Q: The target is a GAF domain-containing protein from Paenibacillus, possibly just one domain of it, and the binder is a 70-residue miniprotein.

Target: MPEIIGIAAEQLHRLRLDTHSDFVAVALPDSDQRIRFHYADGNDNDRYRHMIVRSGRGVAGVAILLDRMSRLEKGHPQFEKLRLECPVMLAEKLYAAVAIPVILPLNGRGVLLTGSRSFRTYTDHETELMLMTTEAISEWFRINEITEKK

Starting binder: NEDEPITPEEYRIDLEMAQLLYDSLEEMKERRGEYDDEEMEEVVRETFRELMGYSDARIDTVLEQYRAEQ

A model of the two together, with the target as the first chain:
């Protein structure tokens, strides 16, 4: 996956700037089938590399469970619970986040997580940019899966 | 290696995560009347195990040291 590291880094950095976010990260399935954060932009440390996304747990796990965008912002009735269940939000001191599933080959799933160190609400334009980023990542994996099979 | 001895930096990270988890749970307890002390420890252990992939031995070590520093 060396090429995805370069592509993901530029894609994440651009997304972070264009959404005015403090943190962006991508979690992908590992060889042990656990979804872990592999790439980040705007991170203050490398703690995200320890963190696993489990279906139904935290804002990222809810995105996986429901297979759709999940948002966490001030006023959410389960804000504290969903933030607690997303250790990367604690470690990076995020108070707003949007998680979007990344569709991968063989029914695999990753997650794109975008967040802010201040309470805020992301606009429809900003969340559309996040969706476009997930689609670019998914396309890269789709193309490379076809190539590697041959 | 998942069985490697933890480094001093990893140990510091573990203690900071424990602090962040207990701070969050304590706030929820104060605001909503949720979580007695046993329930808080259960949530903290589950977080390390399920969301960070730690072994029970590593969790025991982290929490033992966390409590000693309180």
């Amino acid at each position: 996956m060396p090429e995805i590291i370069g592509i993901a880094a530029e894609q994440l950095h651009r997304l972070r700037l264009d959404t005015h976010s403090d943190f962006v990260a991508v979690a992908l399935p590992d060889s042990d089938q656990r979804i872990r954060f592999h790439y980040a932009d705007g991170n203050d440390n490398d703690r995200y590399r320890h963190m696993i996304v489990r279906s139904g747990r935290g804002v990222a796990g809810v995105a996986i469970l429901l297979d759709r965008m999940s948002r966490l912002e001030k006023g959410h009735p389960q804000f504290e619970k969903l933030r607690l269940e997303c250790p990367v939000m604690l470690a990076e001191k995020l108070y707003a986040a949007v998680a979007i599933p990344v569709i991968l080959p063989l029914n695999g799933r990753g997650v794109l997580l975008t967040g802010s160190r201040s309470f805020r609400t992301y606009t429809d334009h900003e969340t559309e940019l996040m969706l476009m980023t997930t689609e670019a990542i998914s396309e890269w994996f789709r193309i490379n899966e076809i190539t590697e099979k041959k | 290696n998942e069985d490697e001895p933890i480094t001093p930096e990893e140990y510091r990270i573990d203690l900071e995560m424990a602090q962040l988890l207990y701070d969050s749970l304590e706030e929820m307890k104060e605001r909503r009347g949720e979580y007695d002390d046993e329930e808080m420890e259960e949530v903290v252990r589950e977080t390390f195990r399920e969301l960070m992939g730690y072994s029970d031995a590593r969790i025991d070590t982290v929490l033992e040291q966390y409590r000693a520093e309180q």

What is the site like?

A: The target offers a hydrophobic patch including L84, P87, L90 and A91, a strand carrying M51 and I52, and charged residues such as R47, R54, R57 and E80. The binder's first two helices lie against it. All structures and outcomes here are model predictions, untested by experiment.

Q: What does M28→Q + L51→F do? Binder M28 touches target E80, while L51 forms a backbone hydrogen bond with target I52 and rests against R54, R57, E85 and P87.

A: This variant is expected to be a weaker binder than the starting design. Both new residues keep those contacts, but binder R32 loses its salt bridge to target E80, which may contribute.

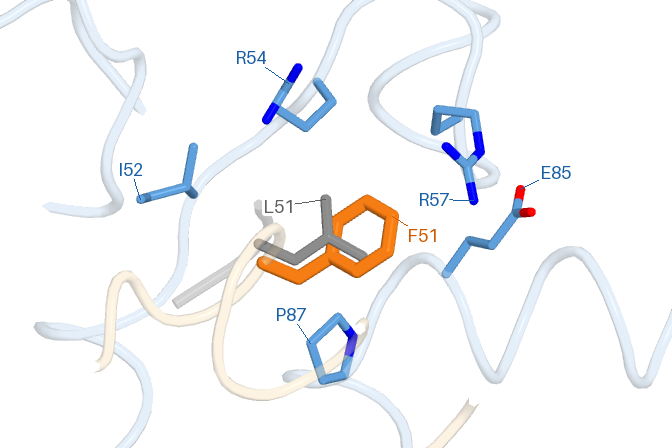
L51→F beside target I52, R54, R57, E85 and P87, with the old side chain gray, the new one orange and the target blue. The close-ups each come from a single predicted structure, whose polar contacts are dashed; the text counts only contacts that most of the models share.

Q: And K29→R + L51→F? Binder K29 has no lasting target contact.

A: Expected binding is about unchanged, so the parent sequence stays. R29 also makes no contact, and F51 keeps leucine's partners. Phenylalanine seems tolerated, making M28→Q the likelier cause of the previous loss.

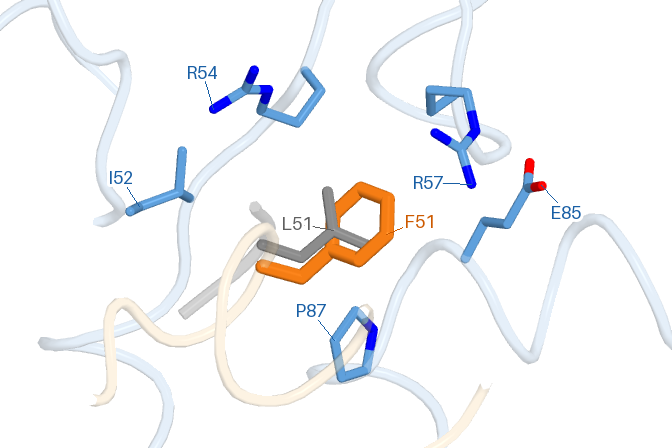
L51→F with target I52, R54, R57, E85 and P87.

Q: What about M17→I + L25→V? M17 contacts target M51, P87 and A91, and L25 touches target L84.

A: A weaker binder is expected. V25 still reaches L84, but I17 trades methionine's partners for target R47. A shorter, branched side chain probably cannot follow methionine into the hydrophobic patch.

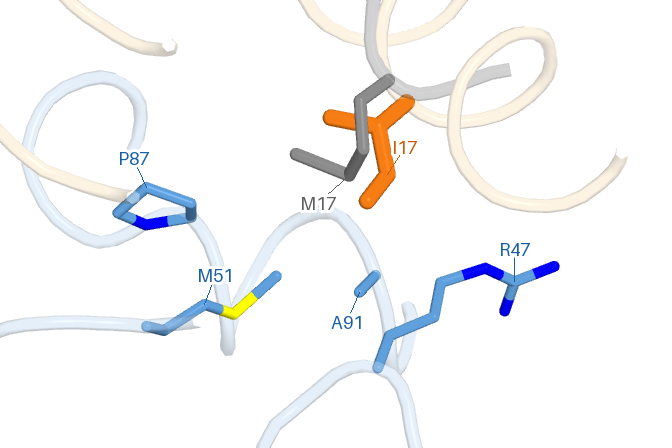
M17→I with target R47, M51, P87 and A91.

Q: How does L21→I + E46→K fare? L21 lies against target L84 and L90, and E46 forms a salt bridge with target R57.

A: It is expected to bind about as well as the parent sequence, which is retained. I21 keeps only L84, and K46 puts a positive charge near R57. Binder E50 switches its salt bridge from target R54 to R57, perhaps compensating.

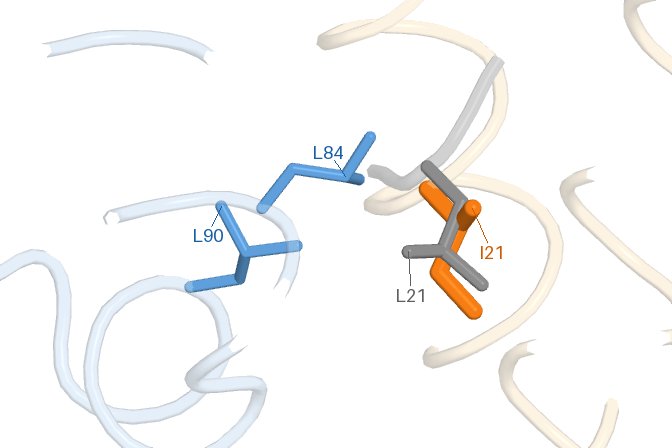
L21→I with target L84 and L90.

Q: What happens with E16→K + L51→F + M52→V? E16 pairs with target R47, L51 sits by target I52, and M52 grazes target R36, H50, M51 and I52.

A: This is expected to be a much weaker binder, and no reliable complex emerges. Since F51 was tolerated earlier, suspicion falls on repulsion between K16 and R47, or on valine's poor fit to a helix.

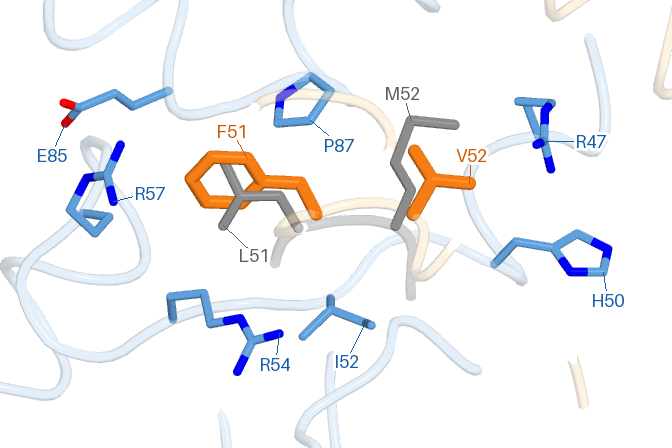
L51→F + M52→V with target R47, H50, I52, R54, R57, E85 and P87.

Q: And S24→L + G53→W? S24 just brushes target L84, and G53, in a binder loop, skims target R34 and I52.

A: Much weaker binding is expected, with no dependable placement. Either small residue may sit where there is little room, and the loop may need glycine's flexibility.

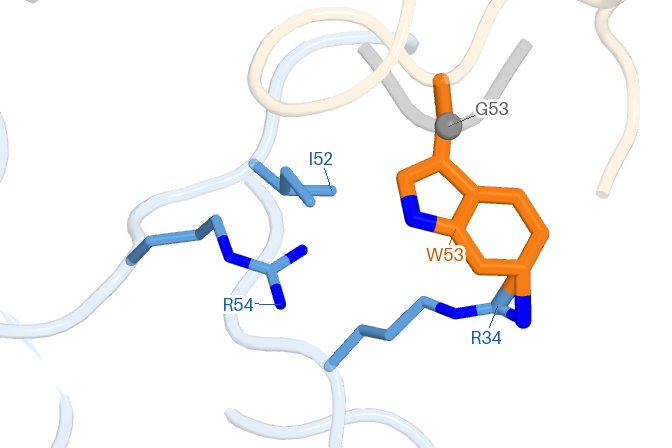
G53→W with target R34, I52 and R54.

Q: What about L21→F + L51→H, at the leucines beside target L90 and I52, respectively?

A: The variant is expected to be a stronger binder and becomes the parent sequence. F21 adds target P87 to its contacts. H51 keeps leucine's partners and also hydrogen-bonds to the backbone of target E85, something neither leucine nor phenylalanine side chains can do. Either mutation could be responsible.

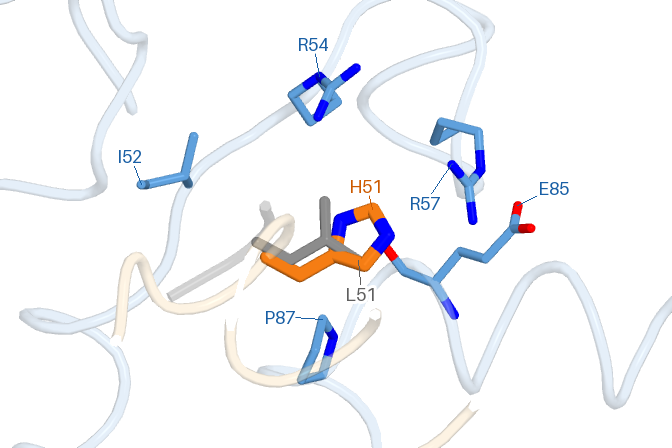
L51→H with target I52, R54, R57, E85 and P87.

Q: How does S24→I + L25→Y + G53→K compare? S24 lightly touches target E80 and L84, L25 rests on L84, and G53 remains near target R34 and I52.

A: It is expected to be a far weaker binder, and its position on the target is uncertain. Crowding is again plausible, and K53 would bring positive charge toward R34.

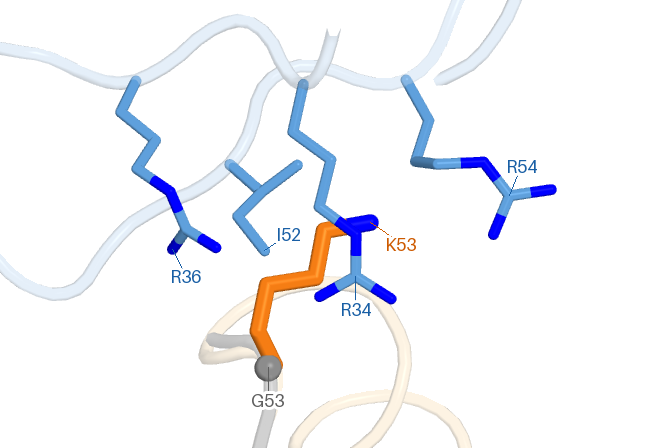
G53→K, laid onto the parent sequence's pose, with target R34, R36, I52 and R54.

Q: What does L20→D + T47→S + E64→A do? L20 touches target L90, T47 grazes target L84 and P87, and E64 has no steady partner.

A: A stronger binder is expected, and all three mutations carry forward. D20 keeps L90 and gains a salt bridge to target R47, joining binder E16 there. S47 only brushes L84 and A64 makes no contact, so the added charge pair is the likeliest explanation, though it is not isolated.

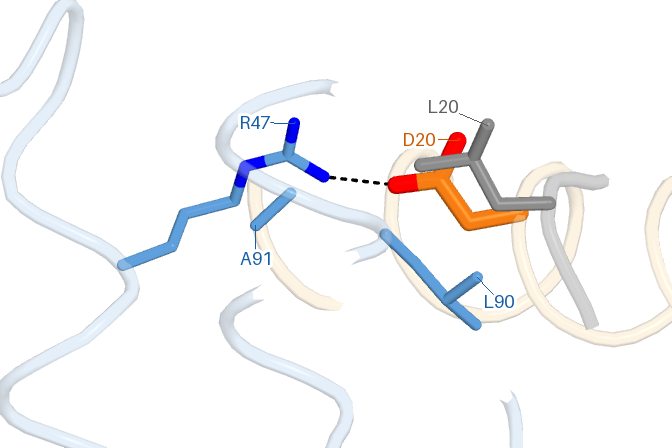
L20→D with target R47, L90 and A91.

Q: And I13→S + E46→D? I13 lies against target R47 and H50, while E46 pairs with target R57.

A: This one is expected to be a weaker binder. D46 preserves the salt bridge, but S13 loses H50, suggesting serine is too small to cover that surface.

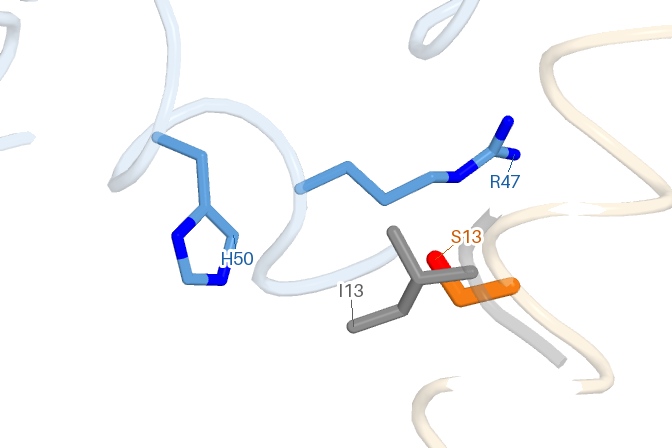
I13→S with target R47 and H50.

Q: What about I13→L + E16→I, where both old residues contact target R47?

A: No real change in binding is expected, and the parent sequence stands. The binder sits differently, however, with L13 on target P87, L90 and A91, and I16 on target E85 and P87. This says little about how either suits the original pose.

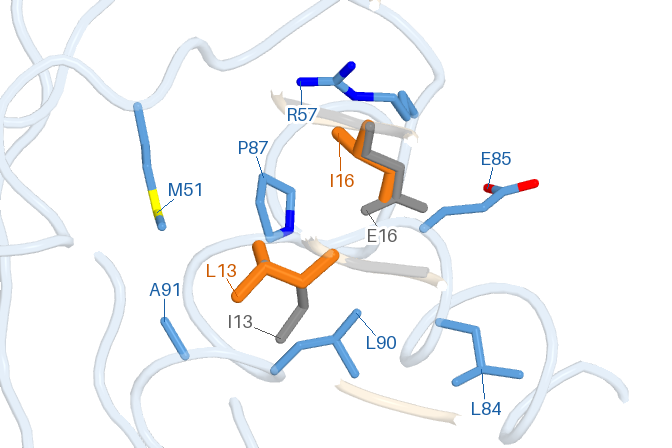
I13→L + E16→I, with the old binder laid onto the new pose, near target E85, P87, L90 and A91.

Q: How does F21→L + R32→Y fare? F21 covers target L84, P87 and L90, while R32 now only grazes target P77.

A: It is expected to be a stronger binder and takes over as the parent sequence. Y32 hydrogen-bonds to target E80, and binder H51 gains another hydrogen bond to the target I52 backbone. The restored L21 makes only light contact, so these polar bonds may matter more than bulk at 21.

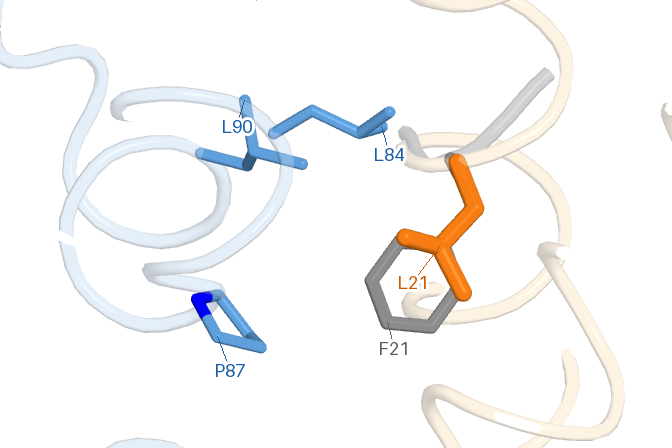
F21→L with target L84, P87 and L90.

Q: What happens with I13→V + S24→L + E41→L? I13 contacts target R47 and H50, S24 brushes target L84, and E41 has no regular contact.

A: The variant is expected to be a much weaker binder, with no trustworthy pose. Every enlargement of S24 so far has ended this way, hinting at tight space, although always alongside other mutations.

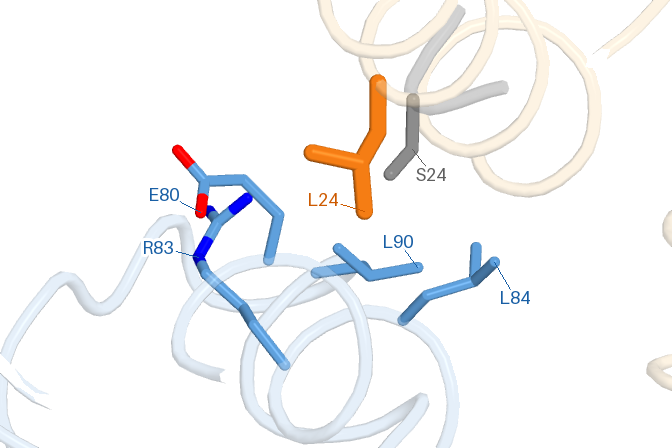
S24→L with target E80, R83, L84 and L90.

Q: And M17→Y + D20→F + L21→F? M17 touches target P87, D20 meets target R47 and L90, and L21 skims target L84 and L90.

A: A far weaker binder is expected, without a reliable placement. F21 was accommodated before, so the likelier problems are losing D20's charge and crowding several rings together.

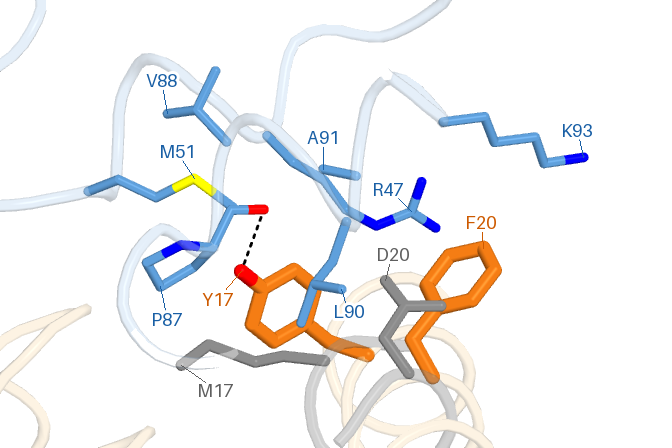
M17→Y + D20→F with target R47, M51, P87, L90 and A91.

Q: What about I13→V + E16→D + E46→I? I13 rests on target R47 and H50, and the glutamates pair with target R47 and R57, respectively.

A: Expected binding is much weaker. V13 keeps its partners, but both salt bridges disappear: D16 is apparently too short, and I46 is uncharged and loses contact. Those losses probably contribute.

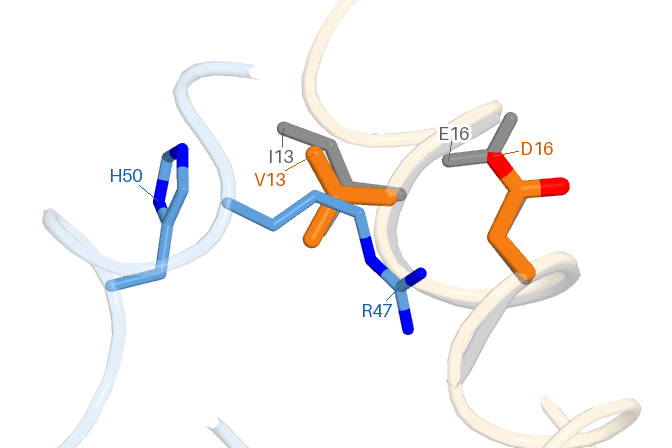
I13→V + E16→D with target R47 and H50.

Q: How does L25→N + E50→Q compare? L25 touches target L84, while E50 contacts target R54 and R57, with a salt bridge to R54.

A: It is expected to be a weaker binder. N25 leaves L84, and Q50 hydrogen-bonds to R54 without the charge pairing. The bonds from binder Y32 to target E80 and binder E46 to target R57 also vanish, so the cost is probably spread out.

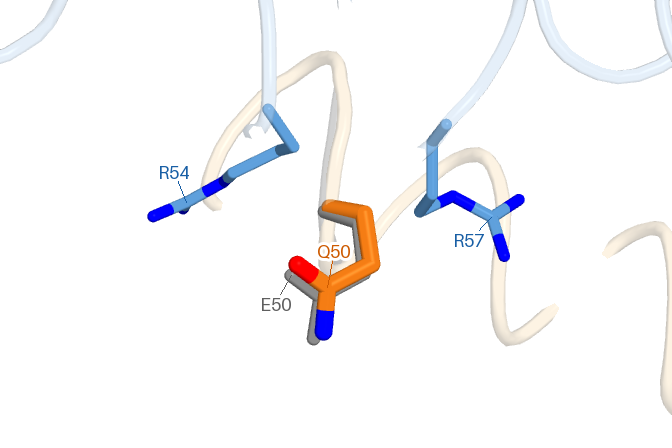
E50→Q with target R54 and R57.

Q: And I13→V + Y22→F? I13 sits on target R47 and H50, and Y22 has no steady target contact.

A: This is expected to be a much weaker binder. The contacts, essentially unchanged, do not explain why. All variants with V13 fare badly, casting suspicion on valine, though it never appears alone.

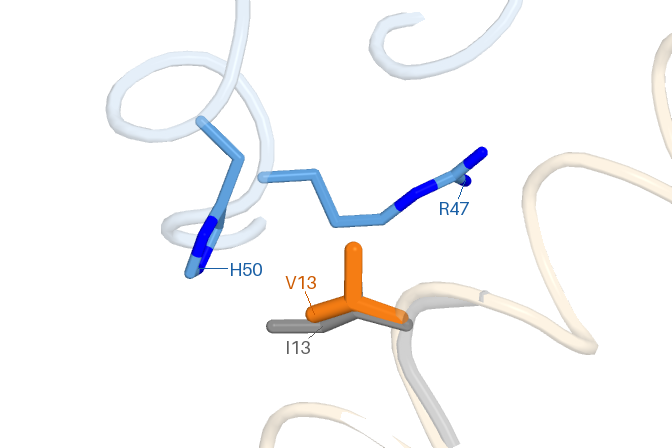
I13→V with target R47 and H50.

Q: Which design is best overall?

A: The one carrying L20→D + R32→Y + T47→S + L51→H + E64→A. It is expected to be a far stronger binder than the start, and its interface is predicted with confidence.

Final binder: NEDEPITPEEYRIDLEMAQDLYDSLEEMKERYGEYDDEEMEEVVRESFREHMGYSDARIDTVLAQYRAEQ

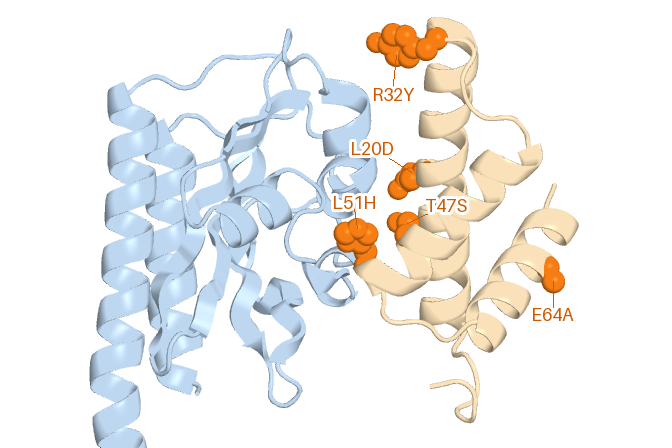
The final complex, with the target pale blue, the binder pale orange and side chains that differ from the start as orange spheres.

Q: What does this target want from a binder?

A: The predictions favor acidic side chains facing its arginines: binder E16 and D20 at R47, E50 at R54, and, less strictly, E46 at R57. They favor binder I13 against target R47 and H50, M17 on P87, and L25 on L84. Around target E80, binder M28 provides packing, R31 a salt bridge and Y32 a hydrogen bond. At binder position 51, histidine offers hydrogen bonds to the target backbone at I52 and E85.

They disfavor serine or valine at binder position 13, lysine or aspartate at 16, rings at 17 and 20 together, and bulky replacements for S24 or G53. Because the mutations come in combinations, each single-position preference remains an inference.